# Mutations in a minibinder against a Moritella diguanylate cyclase

The binder covers a largely helical surface of a diguanylate cyclase from Moritella, where nonpolar side chains lie among polar and charged ones beside adjoining loops. All structures and binding effects described here are computed rather than measured.

Target sequence: MLLHLNLKNALIREKTTRSITDKLTGVYNREFIELALMKEGMLNSGGTVIYLDGNKVKMINDKFGHDYGDIAIKMICDAANSCIRKEDYIIRMGGDEFVVVLKGCNESAAVRVFDSISTVLRLQSKSKLPFIESGVSVAPGYCEFTNSTDFESAITKSDLEMLKHKDASKQGCK

Starting binder, 63 residues: SLFEFFSPRVRRRLREFFGDDEAAFFRAFRDFLRREAYGEFDEDESPRQRRLRRLFREVRAQL

Here is the predicted structure of the unmutated complex.
Amino acid sequence: MLLHLNLKNALIREKTTRSITDKLTGVYNREFIELALMKEGMLNSGGTVIYLDGNKVKMINDKFGHDYGDIAIKMICDAANSCIRKEDYIIRMGGDEFVVVLKGCNESAAVRVFDSISTVLRLQSKSKLPFIESGVSVAPGYCEFTNSTDFESAITKSDLEMLKHKDASKQGCK
Amino acid sequence: SLFEFFSPRVRRRLREFFGDDEAAFFRAFRDFLRREAYGEFDEDESPRQRRLRRLFREVRAQL
């Protein structure tokens, strides 16, 4: 009886983890957003969303193969994980896109966290992928949120801000 | 060596702190970046730790 309940609980926890976890990177997947919205208090601190998009990951796939694209995606995830606190979240939205949720932080703090992520990623690129001259980098977009009621909207707005940032970079600001 | 990406002065000082242990450098530098981003200050910082923090700001500026 007791061993059966413990096994059953372990199986339920394993299935839940697999349903909200990205297989390539081990971070949360998009399904985690629904869990965060349902858990009372999880988002009550407010914070800032950083939307991250990998630069030229498709080109890495095309030139060096899918395995190196996967390495680039893992590098982005590892850099973000190394720069956030235990209470913060990283979510892979798909492909080379990520959401970083910084709890209790305003946009100014999020910009500093992104600068740290970008710095780690640049260093890792020089170490692990020196043959890729541009290295691996990401474009950011930011949006503050108050709690669960505006969290999904903040994700959408941060994605739009990220796209504006990528367009400005392509116009060759010197 | 990873340290070759930096100016001769920075490279020399990195070797003074870490020798050839690039893994120790990576761990310490990531900790520095995280603390800087969240404004976490170490009130018990030793003179050696202060010199390392200043070095890491130079490393960051060269990246």

Binder helix 2 runs along target residues R112 to S127 and reaches the region around R85. The starting design is the first running best.

## R30N, Y38D, E40Q

For R30N, Y38D and E40Q together, the predicted outcome is a large loss of affinity. No reliable pose emerges. In the starting binder, R30 lies against target S82 and V120, Y38 contacts R85, C105 and V113 and hydrogen-bonds to D88, and loop residue E40 forms a salt bridge with R85. Placing a carboxylate near D88 may hurt, but the effects cannot be separated.

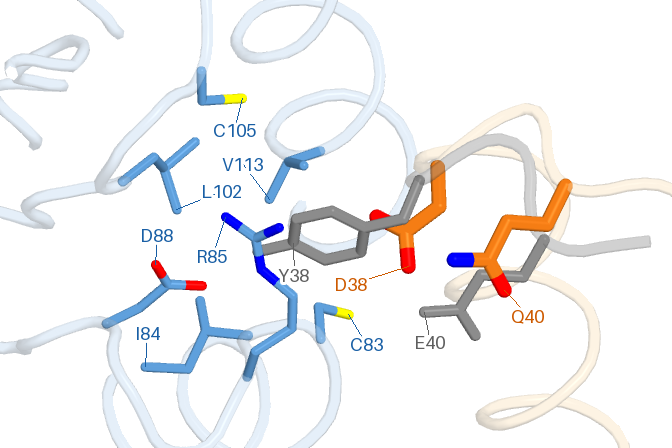
Y38D and E40Q near target R85, D88, C105 and V113, with old side chains gray, new ones orange and target residues blue. Dashes in these pictures mark polar contacts in a single prediction; the text counts only contacts that most of the models share.

## R60L

R60L is predicted to destabilize the complex greatly. Binder R60, in helix 3, only grazes target D115, S116 and T119. Leucine rests on T119, but the binder's E40–R85 salt bridge and L63–K126 contact disappear. Arginine's charge near D115 may matter more than its sparse contacts suggest.

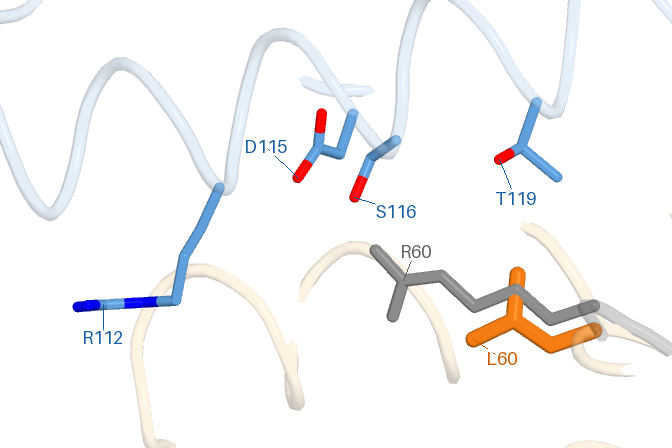
R60L beside target R112, D115, S116 and T119.

## F25R, F26V, F29Q

With F25R, F26V and F29Q, computed binding is sharply down. All three helix 2 phenylalanines originally meet target L123, with F26 also reaching S127 and F29 reaching T119. The mutant has no dependable pose, plausibly because smaller or polar side chains dismantle this hydrophobic cluster.

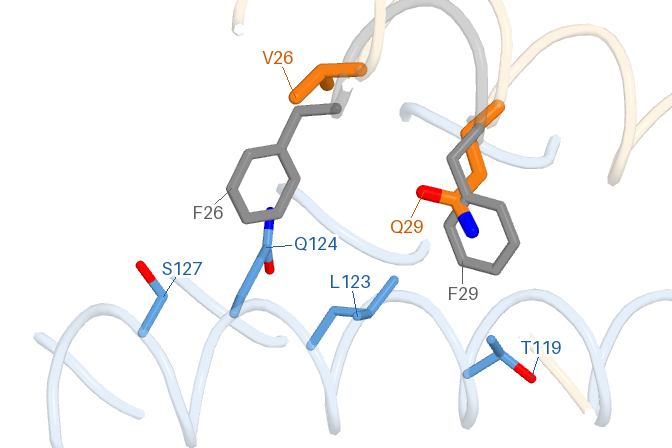
F29Q and F26V beside target T119, L123, Q124 and S127.

## F5Y, R30H, E36D

Versus the running best, the F5Y, R30H, E36D mutant is predicted to bind about equally well. Tyrosine at loop position 5 keeps the contact with target K126, H30 still meets S82 and V120, and D36, like E36, only brushes R112. The preserved contacts fit the outcome, and the running best stays.

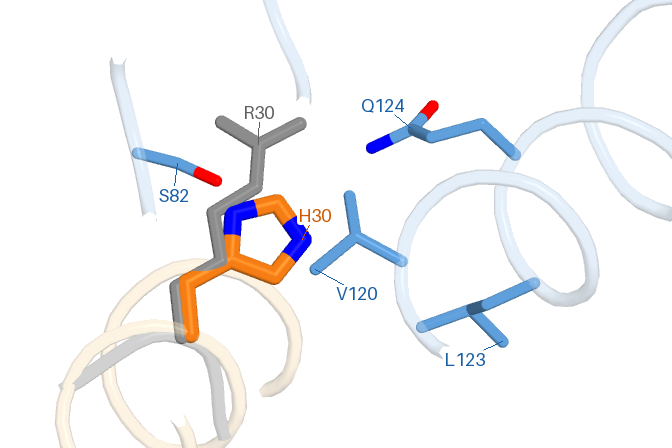
R30H beside target S82, V120, L123 and Q124.

## A37E

Grafting A37E onto the running best greatly loosens its predicted grip. Binder A37, in helix 2, sits against target R112 and V113, with a backbone hydrogen bond to R112. Glutamate might seem a natural partner for that arginine, yet no reliable pose results, suggesting too little room.

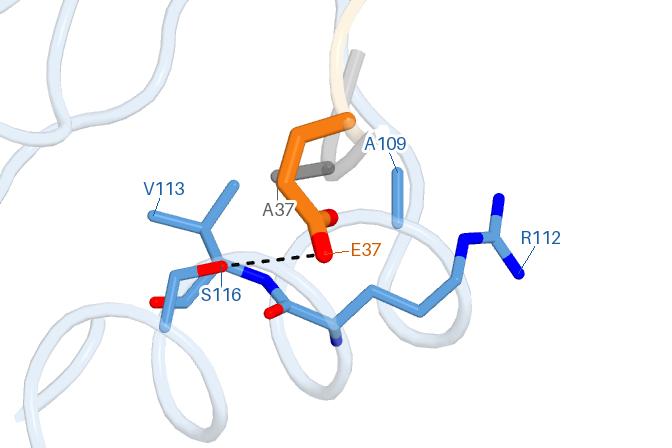
A37E among target A109, R112, V113 and S116.

## L2M

L2M produces tighter predicted binding. Methionine in the binder's N-terminal loop retains leucine's contacts with target L123 and S127, while binder F5 gains both residues and F26 gains V120. The flexible side chain may let its neighbors settle more closely. L2M enters the running best.

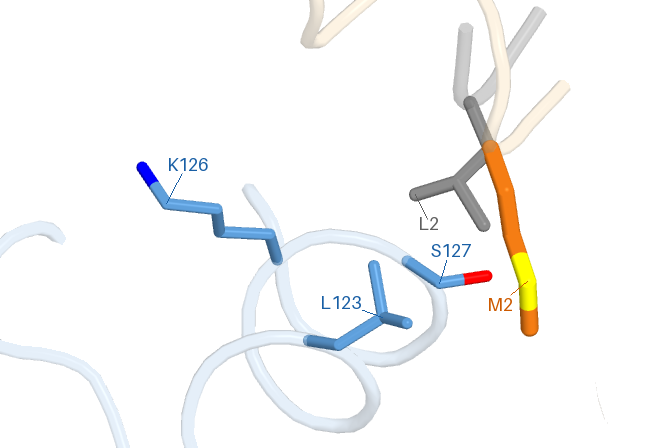
L2M beside target L123, K126 and S127.

## F5W, L33V, A37S

For F5W, L33V and A37S, the prediction is a loss of affinity. Binder W5 keeps target K126 but loses L123 and S127. In helix 2, V33 retains the backbone hydrogen bond to S116 but leans on that residue instead of T119. S37 preserves alanine's contacts, while binder Y38 loses C105. Poorer packing is a plausible cause, though no single mutation can be blamed.

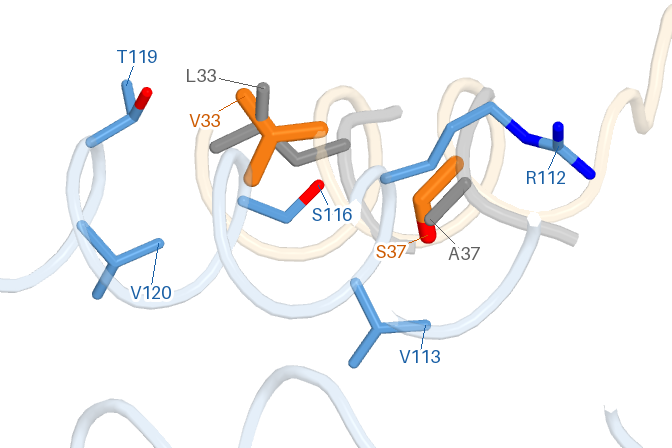
A37S and L33V beside target R112, V113, S116, T119 and V120.

## F25L

F25L strongly destabilizes the modelled complex. Binder F25 rests on target L123, whereas leucine makes no lasting target contact. Binder M2, R30 and R34 also lose S127, V120 and C83, respectively. The ring may therefore brace the wider interface.

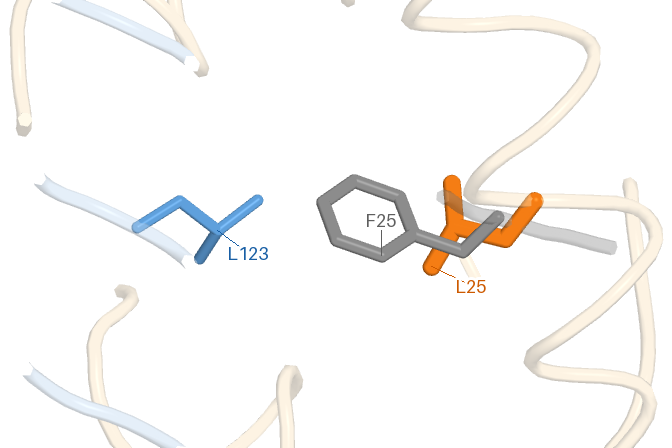
F25L beside target L123.

## L63F

The call for L63F is that predicted binding is down. The binder's C-terminal leucine contacts target L123 and K126, with a backbone hydrogen bond to R122. Phenylalanine keeps these and adds packing against T119 and R122, but binder F5 loses L123. The ring may crowd its neighbors around that residue.

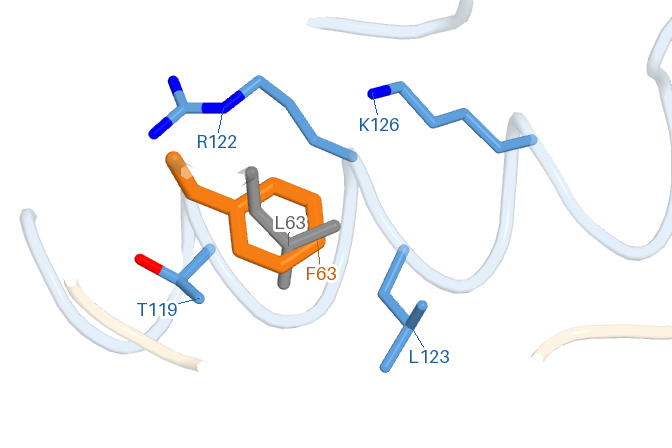
L63F beside target T119, R122, L123 and K126.

## F25T, R60H, L63F

The F25T, R60H, L63F mutant is expected to bind more weakly than the running best. Binder T25 loses target L123, H60 hydrogen-bonds to D115, and F63 meets T119, R122 and L123 but not K126. Binder M2 loses L123 and S127, and F5 loses S127. The contacts do not explain why the decline is milder than with F25L alone.

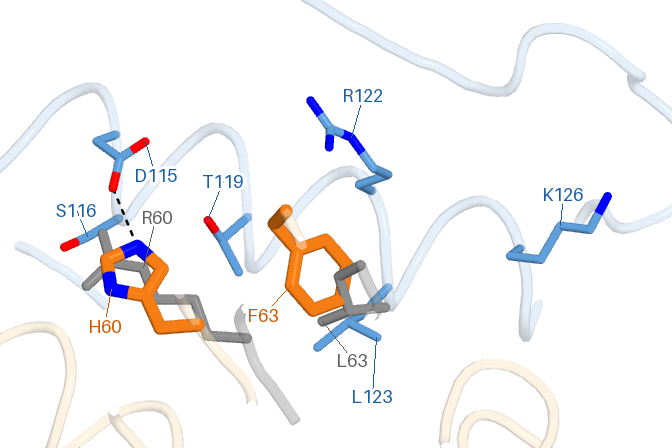
L63F and R60H beside target D115, T119, R122 and L123.

## F26S, R60N, L63N

Introducing F26S, R60N and L63N greatly weakens the predicted grip. Binder S26 gives up the ring's contacts with target V120, L123 and Q124, and N60 only skims T119. N63 loses K126 but adds hydrogen bonds to R122 and the T119 backbone. Binder M2 also loses S127, and F5 loses L123. The new polar bonds apparently cannot offset the lost packing.

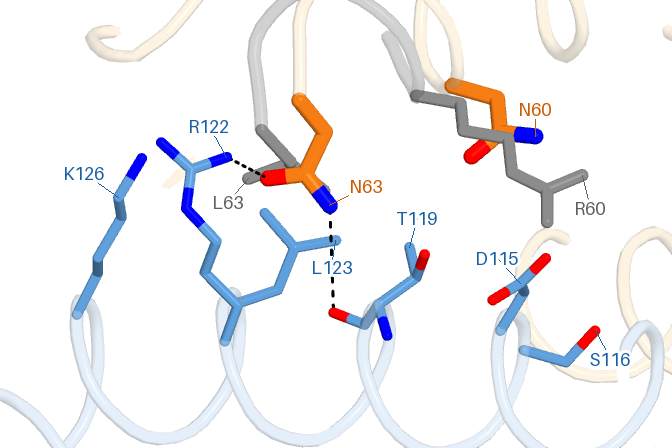
L63N and R60N beside target D115, T119, R122 and L123.

## Y38A

Y38A produces much weaker predicted binding. Alanine can supply neither the ring that lies against target R85, C105 and V113 nor the hydroxyl suited to bonding with D88. As with the mutant containing Y38D, no credible pose remains, suggesting that tyrosine anchors this end of helix 2.

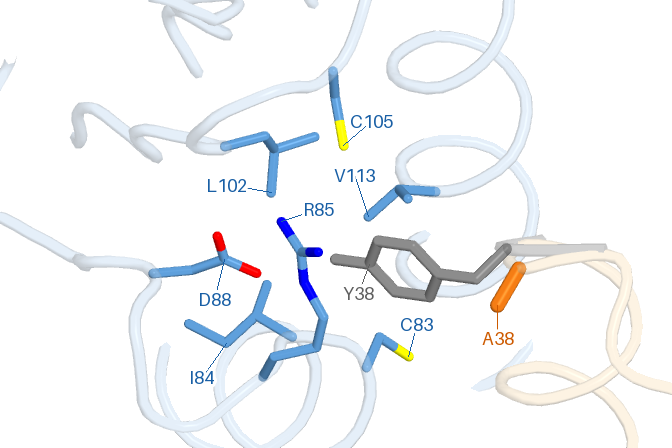
Y38A among target R85, D88, C105 and V113.

## L33S, R34H, R60F

For L33S, R34H and R60F, the computed outcome is a large loss of affinity. Binder S33 hydrogen-bonds to target S116 but loses T119. H34, in helix 2, trades packing against C83 for a hydrogen bond to its backbone and contact with R85, while F60 lies on D115 and S116. Binder F6, F29 and E36 gain contacts, but M2 and F29 lose L123 and F5 loses S127. The rearranged interface seems to fit less well.

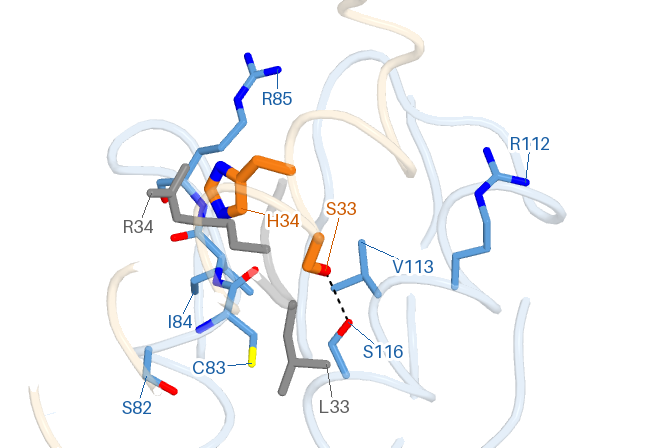
R34H and L33S near target C83, R85 and S116.

## F6L

F6L is predicted to destabilize the complex severely. Binder F6, in the N-terminal loop, only lightly touches target L123, and leucine makes no stable contact. Binder M2 loses L123, F5 loses S127 and F26 loses V120, so the ring probably helps position these neighbors.

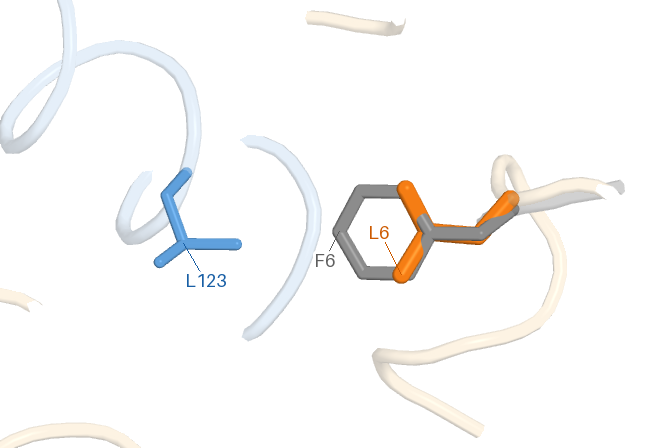
F6L beside target L123.

## R60E

With R60E, modelled binding is far down. Glutamate loses arginine's faint contacts with target D115, S116 and T119, and binder R34 loses C83. Repulsion from D115 may contribute, but neutral leucine also fares badly, pointing to the loss of arginine itself.

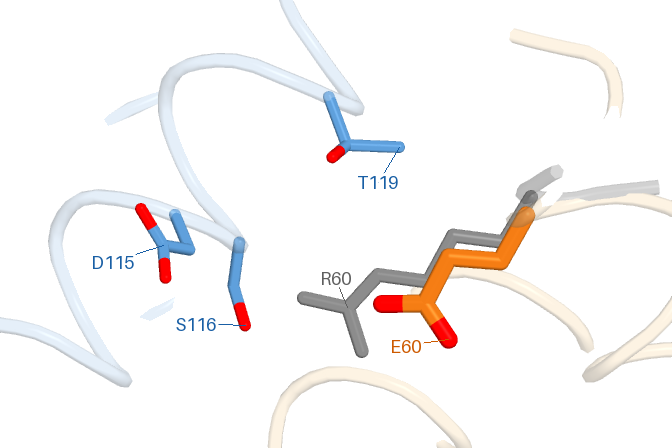
R60E beside target D115, S116 and T119.

## R30Q

Versus the running best, R30Q is the stronger predicted binder. At this stage, binder R30 forms a salt bridge with target D78 and contacts S82 and V120. Glutamine gives up D78 and V120 but stays against S82 and hydrogen-bonds to it, while binder Y38 gains I84. The shorter side chain may seat helix 2 better, although shortening is not sufficient in the earlier combinations containing histidine or asparagine. R30Q is carried forward.

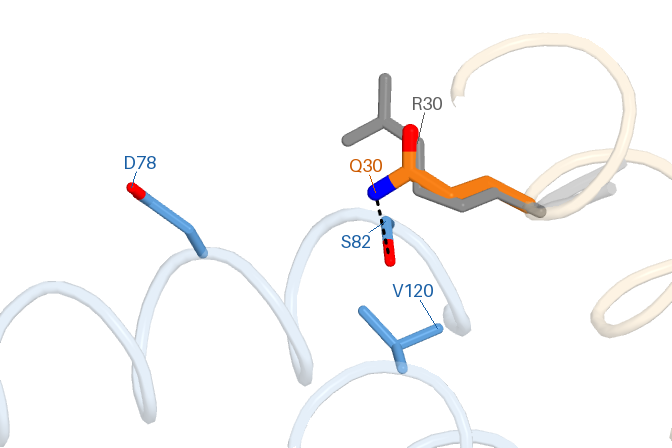
R30Q beside target D78, S82 and V120.

## F5L, F26L, R53K

Adding F5L, F26L and R53K improves the predicted grip. Binder L5 keeps target K126 and S127 but loses L123, and L26 keeps Q124 but loses V120 and L123. Position 53, in helix 3, makes no persistent target contact as either residue. The binder's Q30–S82 hydrogen bond and L63–K126 contact also vanish. These losses do not explain the gain, which belongs to the set as a whole. All three mutations join the running best.

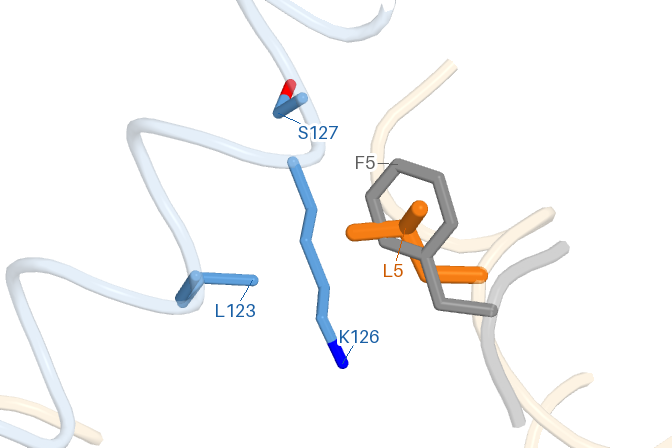
F5L beside target L123, K126 and S127.

## A37Y

A37Y produces far weaker predicted binding. Tyrosine contacts target R112 and S116 but loses V113 and the backbone hydrogen bond to R112, and binder L33 loses its backbone bond to S116. The ring probably wedges the helices apart, consistent with the poor outcome for glutamate and the preserved contacts of serine.

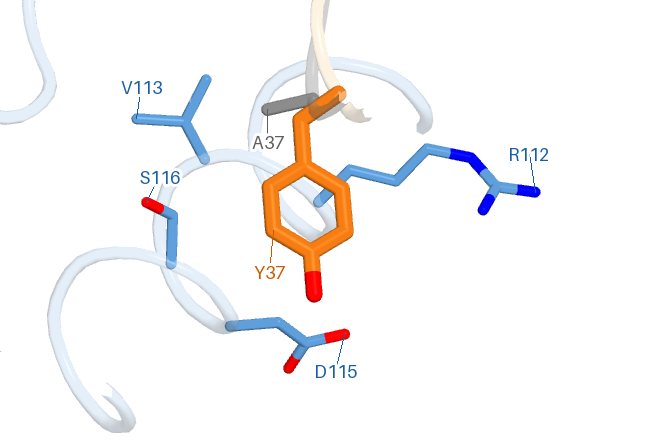
A37Y beside target R112, V113, D115 and S116.

## The final design

The overall best carries L2M, F5L, F26L, R30Q and R53K. It is predicted to bind far better than the starting design, and its interface is modelled with confidence.

Final binder: SMFELFSPRVRRRLREFFGDDEAAFLRAFQDFLRREAYGEFDEDESPRQRRLKRLFREVRAQL

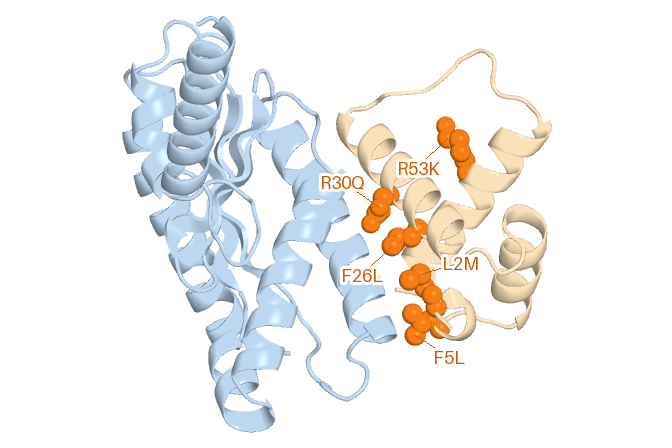
The whole final complex, with the target pale blue, the binder pale orange and side chains that differ from the start as orange spheres.

## What the target wants from a binder

The predictions favor a hydrophobic cluster around target L123, formed by binder M2, F6, F25, F29 and L63. Positions 6 and 25 do better with phenylalanine than leucine, while position 63 prefers leucine to phenylalanine. At the cluster's edge, positions 5 and 26 accept leucine, tested only together and with R53K.

Along helix 2, the predictions favor glutamine at 30 against target S82, a small residue at 37 against R112 and V113, and tyrosine at 38 to pack against R85, C105 and V113 and bond to D88. Binder L33 is worth keeping over T119, though its replacements appear only in combinations. Arginine remains the preferred choice at 60, near target D115.

The changes to avoid are bulk at 37, loss of the rings at 6, 25 or 38, leucine or glutamate at 60, and wholesale polar substitution around target L123.